# Changes to a minibinder against a MucR family transcriptional regulator

The target is a bacterial MucR family transcriptional regulator.

Target sequence: MSLVDLTADIVSAYVSNNLVSVTDLADLIASVYYSLTGAALLPKQEPAVDPERSVFPDHIICLEDGKEFKSLKRHLMTDHGLTPKQYHAKWNLPADHPMVARNYAERRSELAKGLGFQRKPPNLRK

Starting binder sequence: DPVMDKQERELEKAEREVSALAAKVGSNKSRMQAQNFKNLLELYREFRAMGKSDEAIYLVYLTGMKFHKIIMAKLKRMLALKKAGLKVDNQ

Here is the predicted structure of the unmutated complex.
């Protein structure tokens, strides 16, 4: 007996006795299907862009949502609850996949040498 | 896609059959069952429009055909009881 067949049997019996909206019906089918696998694994989220095409000299594209940043670390923690280690593991990224765009890293190094104590975040918005 | 077009036509025919029989029964439960079938047909159409996987679309179709079988049997029994002057389940 297939997983699809078992799911259809269970859901068809449930809706015989319980009113279910279209949205709830979709959720019900998915919930029953995945409960029967015994797997906690949902289908992996697809990356927002090709990981091999997500790193540029002046920005890095976040694979979670496709937005551009000069540095990902704070964005991942704040908006997605991910550490850099978790992000690398989630997307199977090579260990050398950067979290900071090269030009931004170079600019911060130049400012530290020239100004000493000022911090001025780069403005990527445009 | 001729396979999915056929599946949708089968669900549409089944929806008409369920709705017609449920109207003859005329209970709150039969109306709920007919509404659930309409909701399932709508979900099938949404999954096709969204480009869901063939397996996901088939799962909705199969659920619908199994639901159709169950409900037609229940509605026919309820209608037979109503015609015989016996109480129809209104839960």
């Amino acid at each position: 007996m297939s997983l699809v067949d078992l799911t259809a049997d269970i859901v068809s019996a449930y809706v015989s006795n319980n009113l279910v909206s279209v949205t709830d019906l979709a959720d019900l089918i998915a919930s029953v299907y995945y409960s029967l696998t015994g797997a906690a694994l949902l289908p992996k989220q697809e990356p927002a862009v090709d990981p091999e095409r997500s790193v540029f000299p002046d920005h890095i594209i976040c694979l979670e949502d496709g937005k551009e940043f000069k540095s990902l670390k704070r964005h991942l923690m704040t908006d997605h609850g991910l550490t850099p280690k978790q992000y690398h593991a989630k997307w199977n990224l090579p260990a050398d996949h950067p979290m900071v765009a090269r030009n931004y890293a170079e600019r911060r190094s130049e400012l530290a040498k020239g100004l000493g104590f000022q911090r001025k975040p780069p403005n990527l918005r445009k | 896609d001729p396979v999915m077009d056929k599946q949708e036509r089968e669900l549409e025919k089944a929806e008409r059959e369920v709705s017609a029989l449920a109207a003859k029964v005329g209970s709150n439960k039969s109306r709920m069952q007919a509404q659930n079938f309409k909701n399932l047909l709508e979900l099938y159409r949404e999954f096709r429009a969204m480009g869901k996987s063939d397996e996901a679309i088939y799962l909705v179709y199969l659920t619908g055909m199994k639901f159709h079988k169950i409900i037609m049997a229940k509605l026919k029994r309820m209608l037979a009881l109503k015609k015989a002057g016996l109480k129809v389940d209104n839960q």

All structures here are computed models of the binder with its target, and all outcomes are predictions drawn from them, not measurements.

1. What does L59F, in the binder's third helix, do to the starting design? The mutant ranks far worse. Leu59 nestles among the target's Val4, Thr7, Ala8 and Ile29, whereas with phenylalanine the binder cannot be placed reliably. Both side chains are hydrophobic, so the likely trouble is the ring's size and shape.

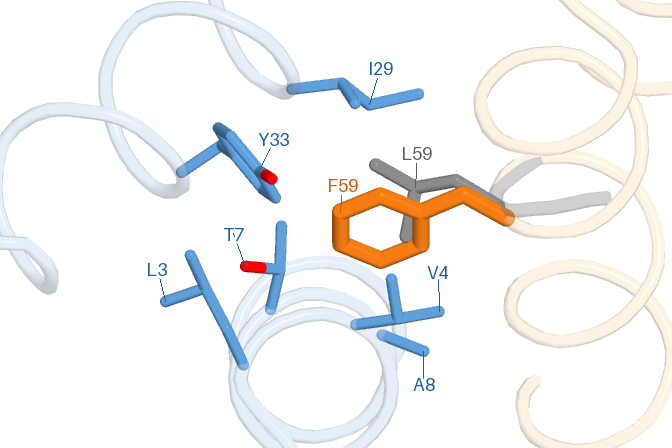
L59F overlaid on the earlier design's pose, with the old side chain gray, the new one orange, and target residues including Val4, Thr7, Ala8 and Ile29 blue. The close-ups each come from a single predicted structure, whose polar contacts are dashed; the text follows the consensus of the predictions, so the two can differ.

2. How does Y58L fare, one position earlier? It ranks worse than the starting design. Tyr58 rests against the target's Val4, but leucine makes no lasting contact, and the binder's Glu55 also loses Val4. The longer aromatic side chain probably supplies reach that leucine lacks.

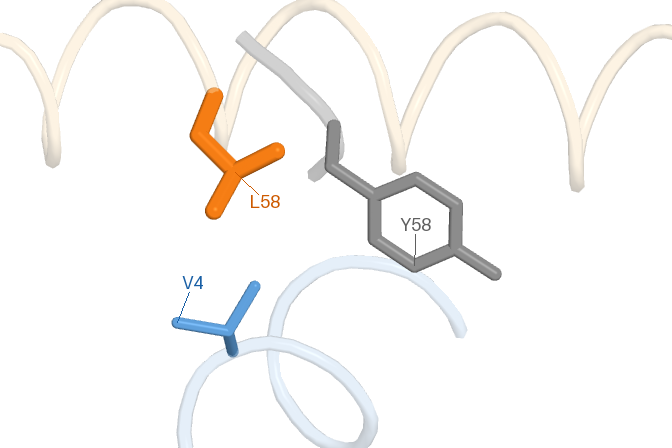
Y58L beside the target's Val4.

3. What about N39L, in the second helix? This one ranks far worse. Asn39 hydrogen-bonds to the backbone of the target's Val20 and touches its Val22, while the mutant yields no dependable complex. Leucine is similar in size but cannot form that bond, which suggests that the amide matters.

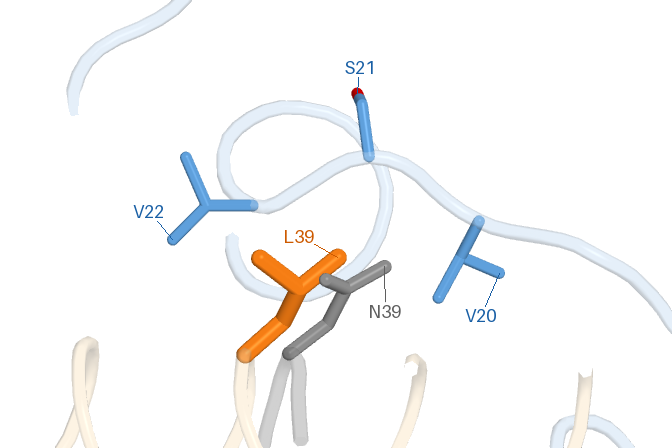
N39L with the target's Val20, Ser21 and Val22.

4. Where does T63Y, in the third helix, leave the design? It ranks far worse. Thr63 fits against Ala8, Val11 and Ser12 on a target helix, and with tyrosine the binder's placement becomes uncertain. The helices probably lie too close here to admit a ring.

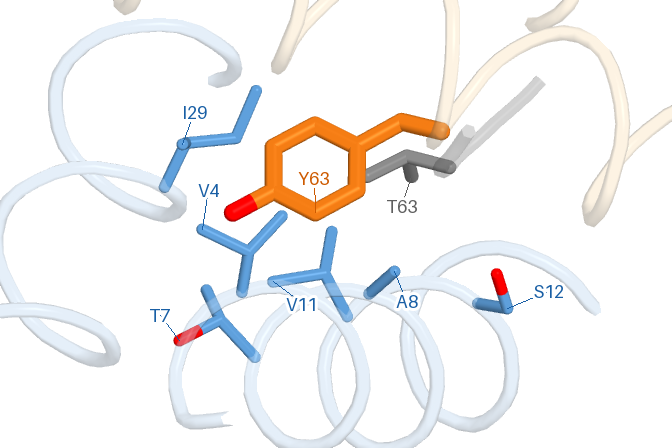
T63Y among target residues including Ala8, Val11 and Ser12.

5. What happens when K29E reverses a charge in the second helix? The result ranks worse. Lys29 hydrogen-bonds to the target's Asn17, but glutamate keeps no regular partner, perhaps because it is shorter and cannot donate a hydrogen bond. The binder's Lys74 picks up bonds to the target's Ser16 and Asn17, while its Asn36 stops packing against the target's Val15, so the lost bond may not be the whole explanation.

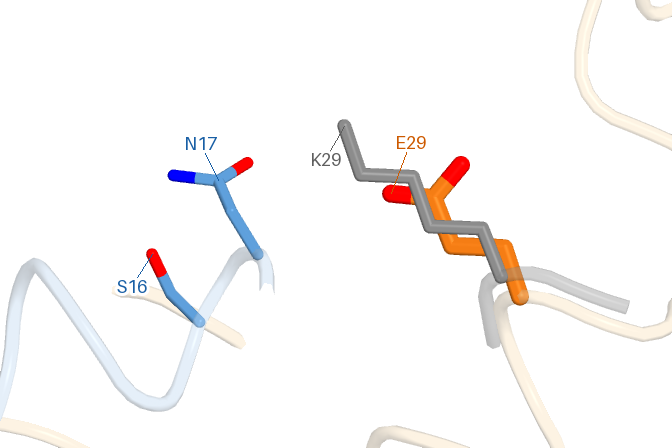
K29E near the target's Ser16 and Asn17.

6. How does the second helix take an aromatic ring, with N39Y? The mutant ranks far worse than the start. No reliable arrangement replaces the one in which Asn39 bonds to the target's Val20 backbone. Tyrosine can hydrogen-bond, but its hydroxyl lies much farther out. Together with N39L, this points to a need for a short polar side chain.

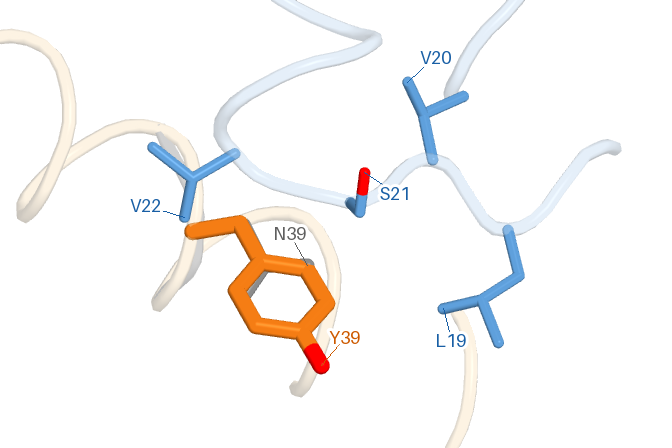
N39Y overlaid on the earlier design's pose, with the target's Leu19, Val20, Ser21 and Val22.

7. What comes of L62D, in the third helix? It ranks far worse. Leu62 lies against the target's Val4, Asp5 and Ala8. Aspartate keeps Ala8, loses Val4 and brings a negative charge close to Asp5. Repulsion and lost hydrophobic packing plausibly outweigh a new hydrogen bond from the binder's Glu55 to the target's Tyr33.

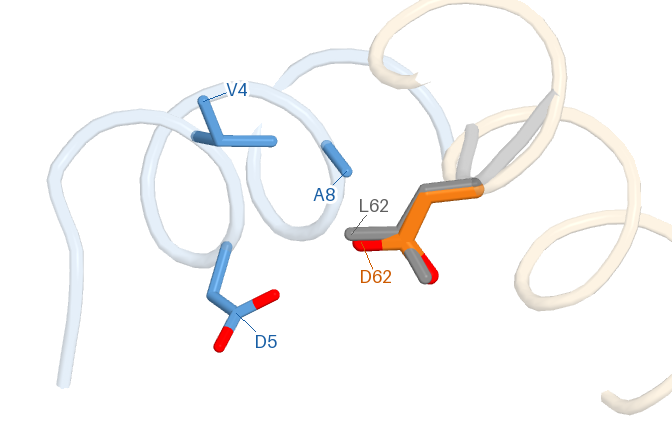
L62D with the target's Val4, Asp5 and Ala8.

8. What does an added hydroxyl do, with F47Y in the second helix? This mutant ranks better and becomes the best design so far. Phe47 sits against the target's Ala26, which tyrosine only grazes in this model, so the contacts do not explain the gain. A more polar ring may suit the edge of the interface.

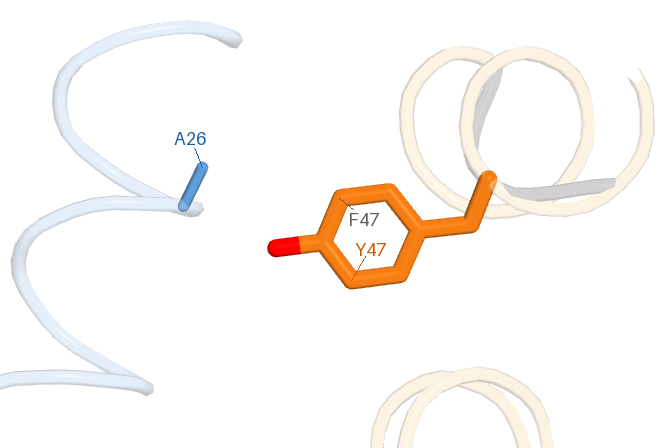
F47Y beside the target's Ala26.

9. With Tyr47 in place, how does I70F in the third helix compare? It ranks about the same and is not kept. Ile70 touches the target's Ser12, whereas phenylalanine touches Ser16, a helical turn along, and the binder's Thr63 also loses Ser12. The new packing may roughly offset the old.

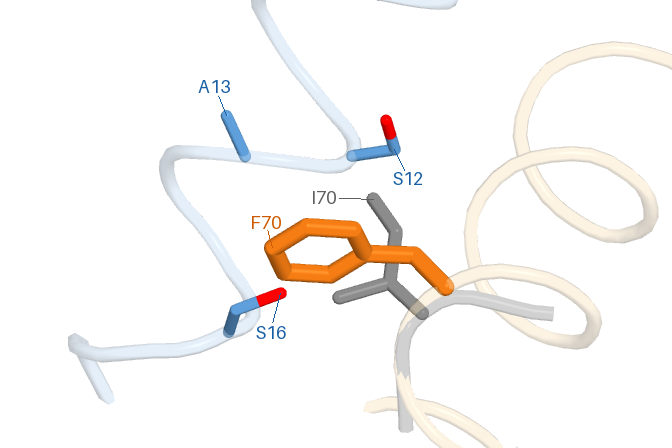
I70F with the target's Ser12, Ala13 and Ser16.

10. And M32R, in the second helix? It ranks worse than the best design so far. Met32 stretches along the target's Asn17, Asn18 and Leu19, where a helix gives way to a loop, and arginine retains only Leu19. The target's Asn17 also swaps its binder partner from Lys29 to Lys74. An uncharged chain seems to cover this surface better.

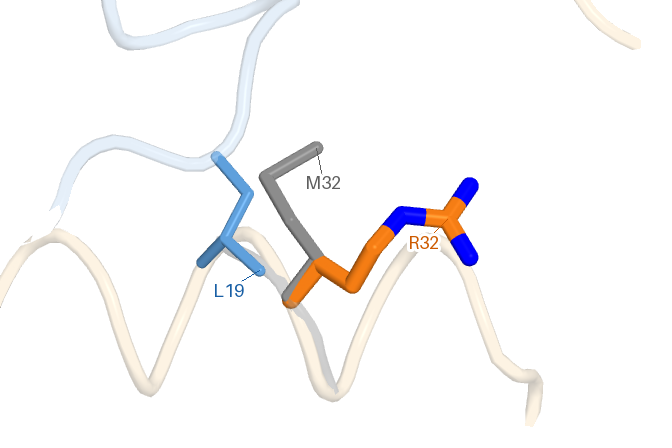
M32R beside the target's Leu19, with the old binder overlaid on the new pose.

11. What is the effect of K66F, in the third helix? The design ranks worse. Both side chains lie against the target's Ala8 and Asp9, but only lysine forms a salt bridge with Asp9. Since that packing survives, the lost charge pair is the likeliest cause, although neighboring contacts shift too.

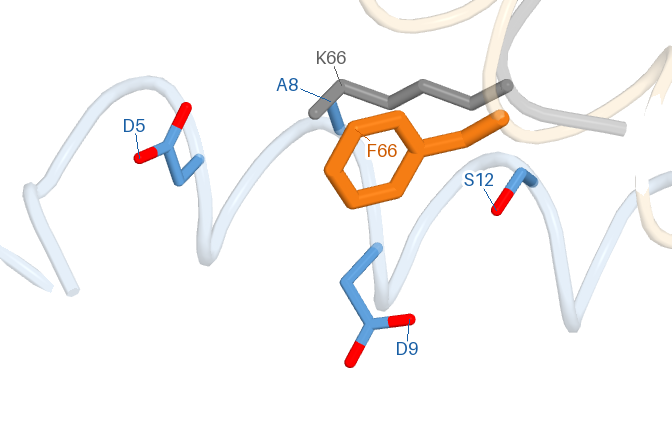
K66F with the target's Asp5, Ala8, Asp9 and Ser12.

12. How does F37M, in the second helix, turn out? It ranks better, and Met37 joins Tyr47 in the best design so far. Neither phenylalanine nor methionine consistently touches the target, so the contacts offer no explanation. Flexible methionine might let the binder's own helices settle differently, but that is conjecture.

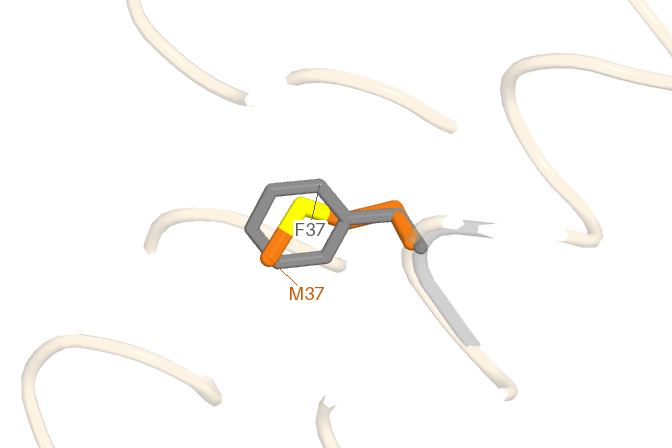
F37M, with no target residue near enough to be drawn.

13. What about N36Y, next door? The mutant ranks far worse. Asn36 hydrogen-bonds to the target's backbone at Val15, Asn18 and Val20, and rests against its Val15 and Leu19. With tyrosine, no trustworthy complex emerges. A compact amide can both donate and accept hydrogen bonds along this loop, in a geometry that a bulky ring probably cannot match.

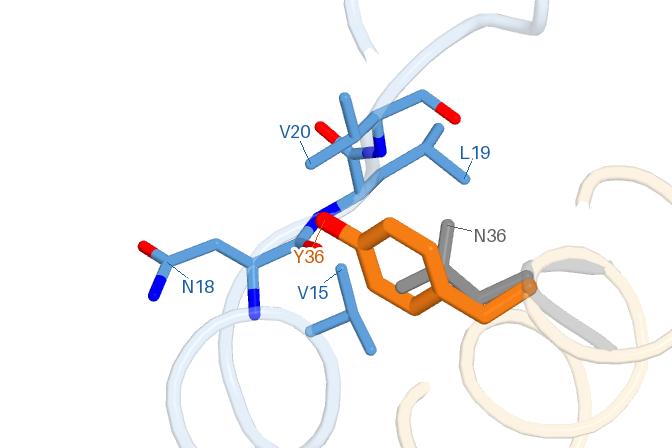
N36Y overlaid on the earlier design's pose, with the target's Val15, Asn18, Leu19 and Val20.

14. How does T63H, with a smaller ring than tyrosine, fare in the third helix? It ranks far worse. Threonine's fit against the target's Ala8, Val11 and Ser12 gives way to an uncertain placement of the binder. Both rings tried here have polar groups, so bulk is the more likely shared problem.

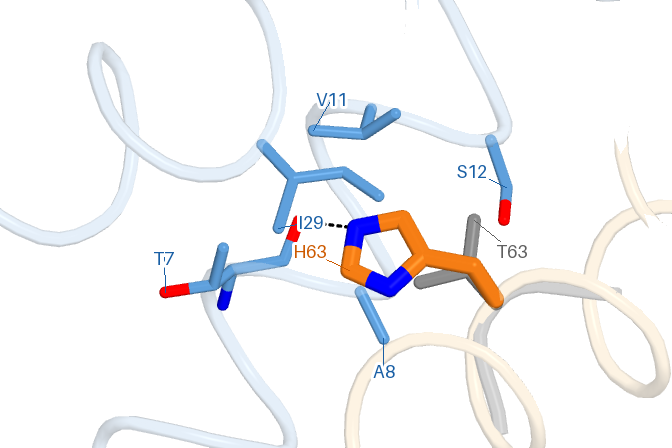
T63H among the target's Thr7, Ala8, Val11, Ser12 and Ile29.

15. What does L59Y do, a turn earlier on that helix? This change ranks far worse. Tyrosine keeps the target's Val4 and reaches its Tyr33, but gives up leucine's contacts with Thr7, Ala8 and Ile29. Other contacts rearrange, with the binder's Val3 now meeting the target's Thr83. As with L59F, the ring seems not to fit where leucine does.

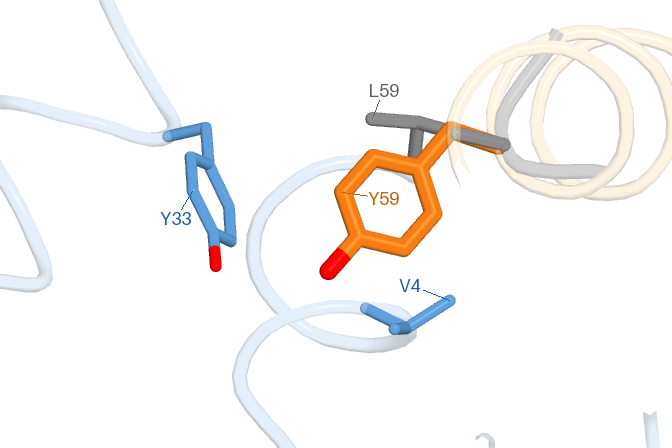
L59Y with the target's Val4 and Tyr33, the old binder overlaid on the new pose.

16. Where does K74M, farther along the third helix, land? It ranks roughly level with the best design so far, and lysine stays. Either side chain only brushes the target's Ser16 in these models, so removing the charge appears to cost little in this setting.

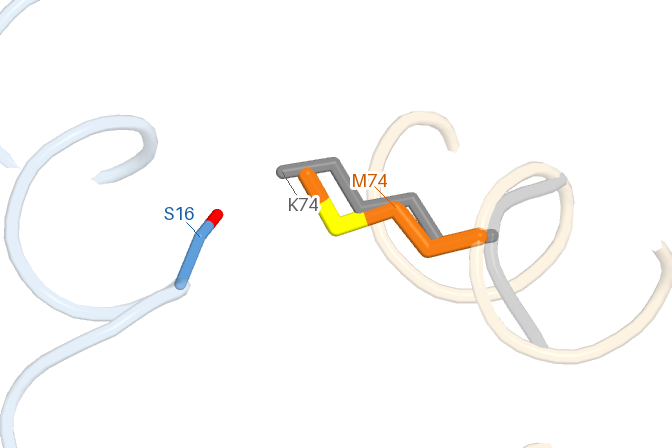
K74M near the target's Ser16.

17. What follows from K29R, in the second helix? The ranking is essentially unchanged, and the change is not carried forward. Arginine preserves lysine's hydrogen bond to the target's Asn17. Set beside K29E, this suggests that either long, positive side chain suits the position better than an acidic one.

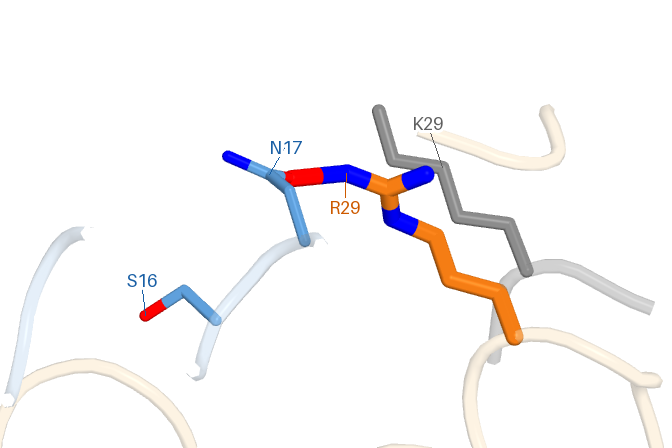
K29R with the target's Ser16 and Asn17.

18. How does the design respond to A49K, also in the second helix? It ranks about the same, so alanine remains. Neither residue makes sustained contact with the target, and the added length and charge presumably sit clear of the interface.

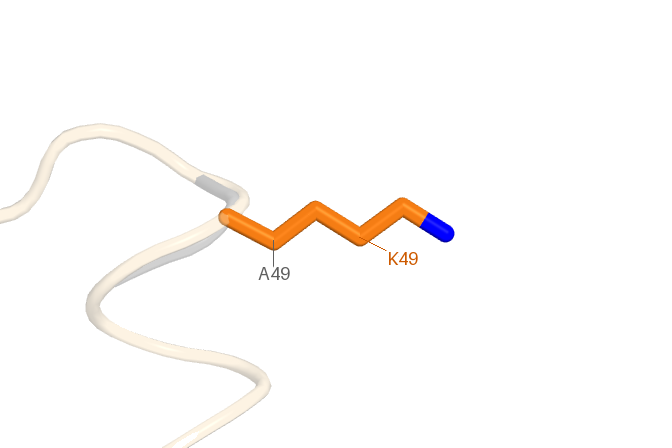
A49K, with the old binder overlaid on the new pose and no target residue near enough to be drawn.

19. What happens when I71A shortens a side chain in the third helix? The mutant ranks better and is kept. Ile71 leans on the target's Ser16, and alanine gives up that contact. The binder's Lys74 now hydrogen-bonds to the backbone and side chain of Ser16 and to the target's Asn17, which loses its bond to the binder's Lys29. Removing bulk may let lysine reach this polar patch. Similar Lys74 bonds appear with K29E and M32R, however, so they do not guarantee a gain.

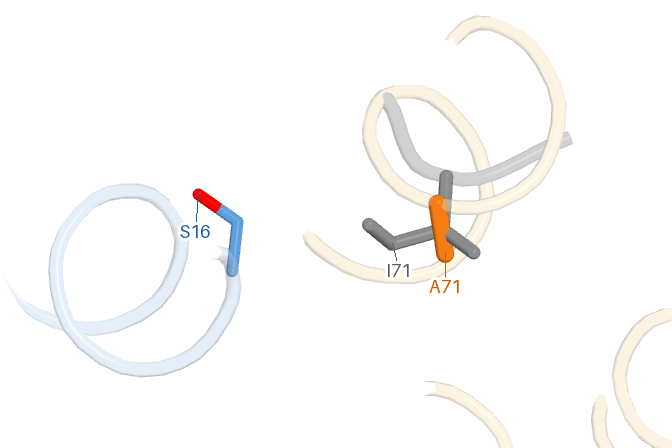
I71A beside the target's Ser16.

The best design overall carries F37M/F47Y/I71A and ranks far better than the start, with a confidently predicted interface.

Its sequence is: DPVMDKQERELEKAEREVSALAAKVGSNKSRMQAQNMKNLLELYREYRAMGKSDEAIYLVYLTGMKFHKIAMAKLKRMLALKKAGLKVDNQ

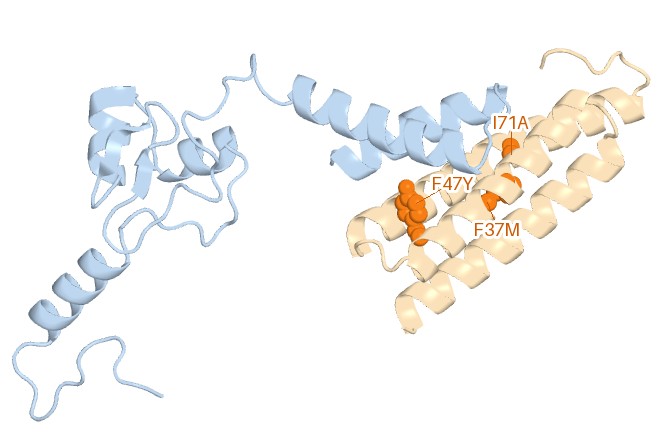
The whole final complex, with the target pale blue, the binder pale orange and the side chains that differ from the start as orange spheres.

What, then, does this target want from a binder? Along the target's loop from Asn18 to Ser21, the predictions favor short amides that bond to the backbone, as the binder's Asn36 and Asn39 do. Beside them, methionine is preferred to arginine at binder position 32. The binder's Leu40, Leu43 and Phe67 add hydrophobic packing in the model, though no mutant tests them.

Along the target helix running from Val4 to Asn17, the predictions favor a close fit: leucines at binder positions 59 and 62, a small residue such as threonine at 63, and the reach of tyrosine at 58. The binder's Lys66 supplies a positive charge opposite the target's Asp5 and Asp9. Near the target's Ser16 and Asn17, alanine is favored at binder position 71, possibly because it leaves room for Lys74. The binder's Met37 and Tyr47 are also preferred, for reasons the contacts do not reveal.

The changes to avoid in the binder, on these predictions, are rings at positions 36, 39, 59 and 63, a nonpolar replacement for Asn39 or Lys66, and a negative charge at 29 or, especially, at 62, next to the target's Asp5.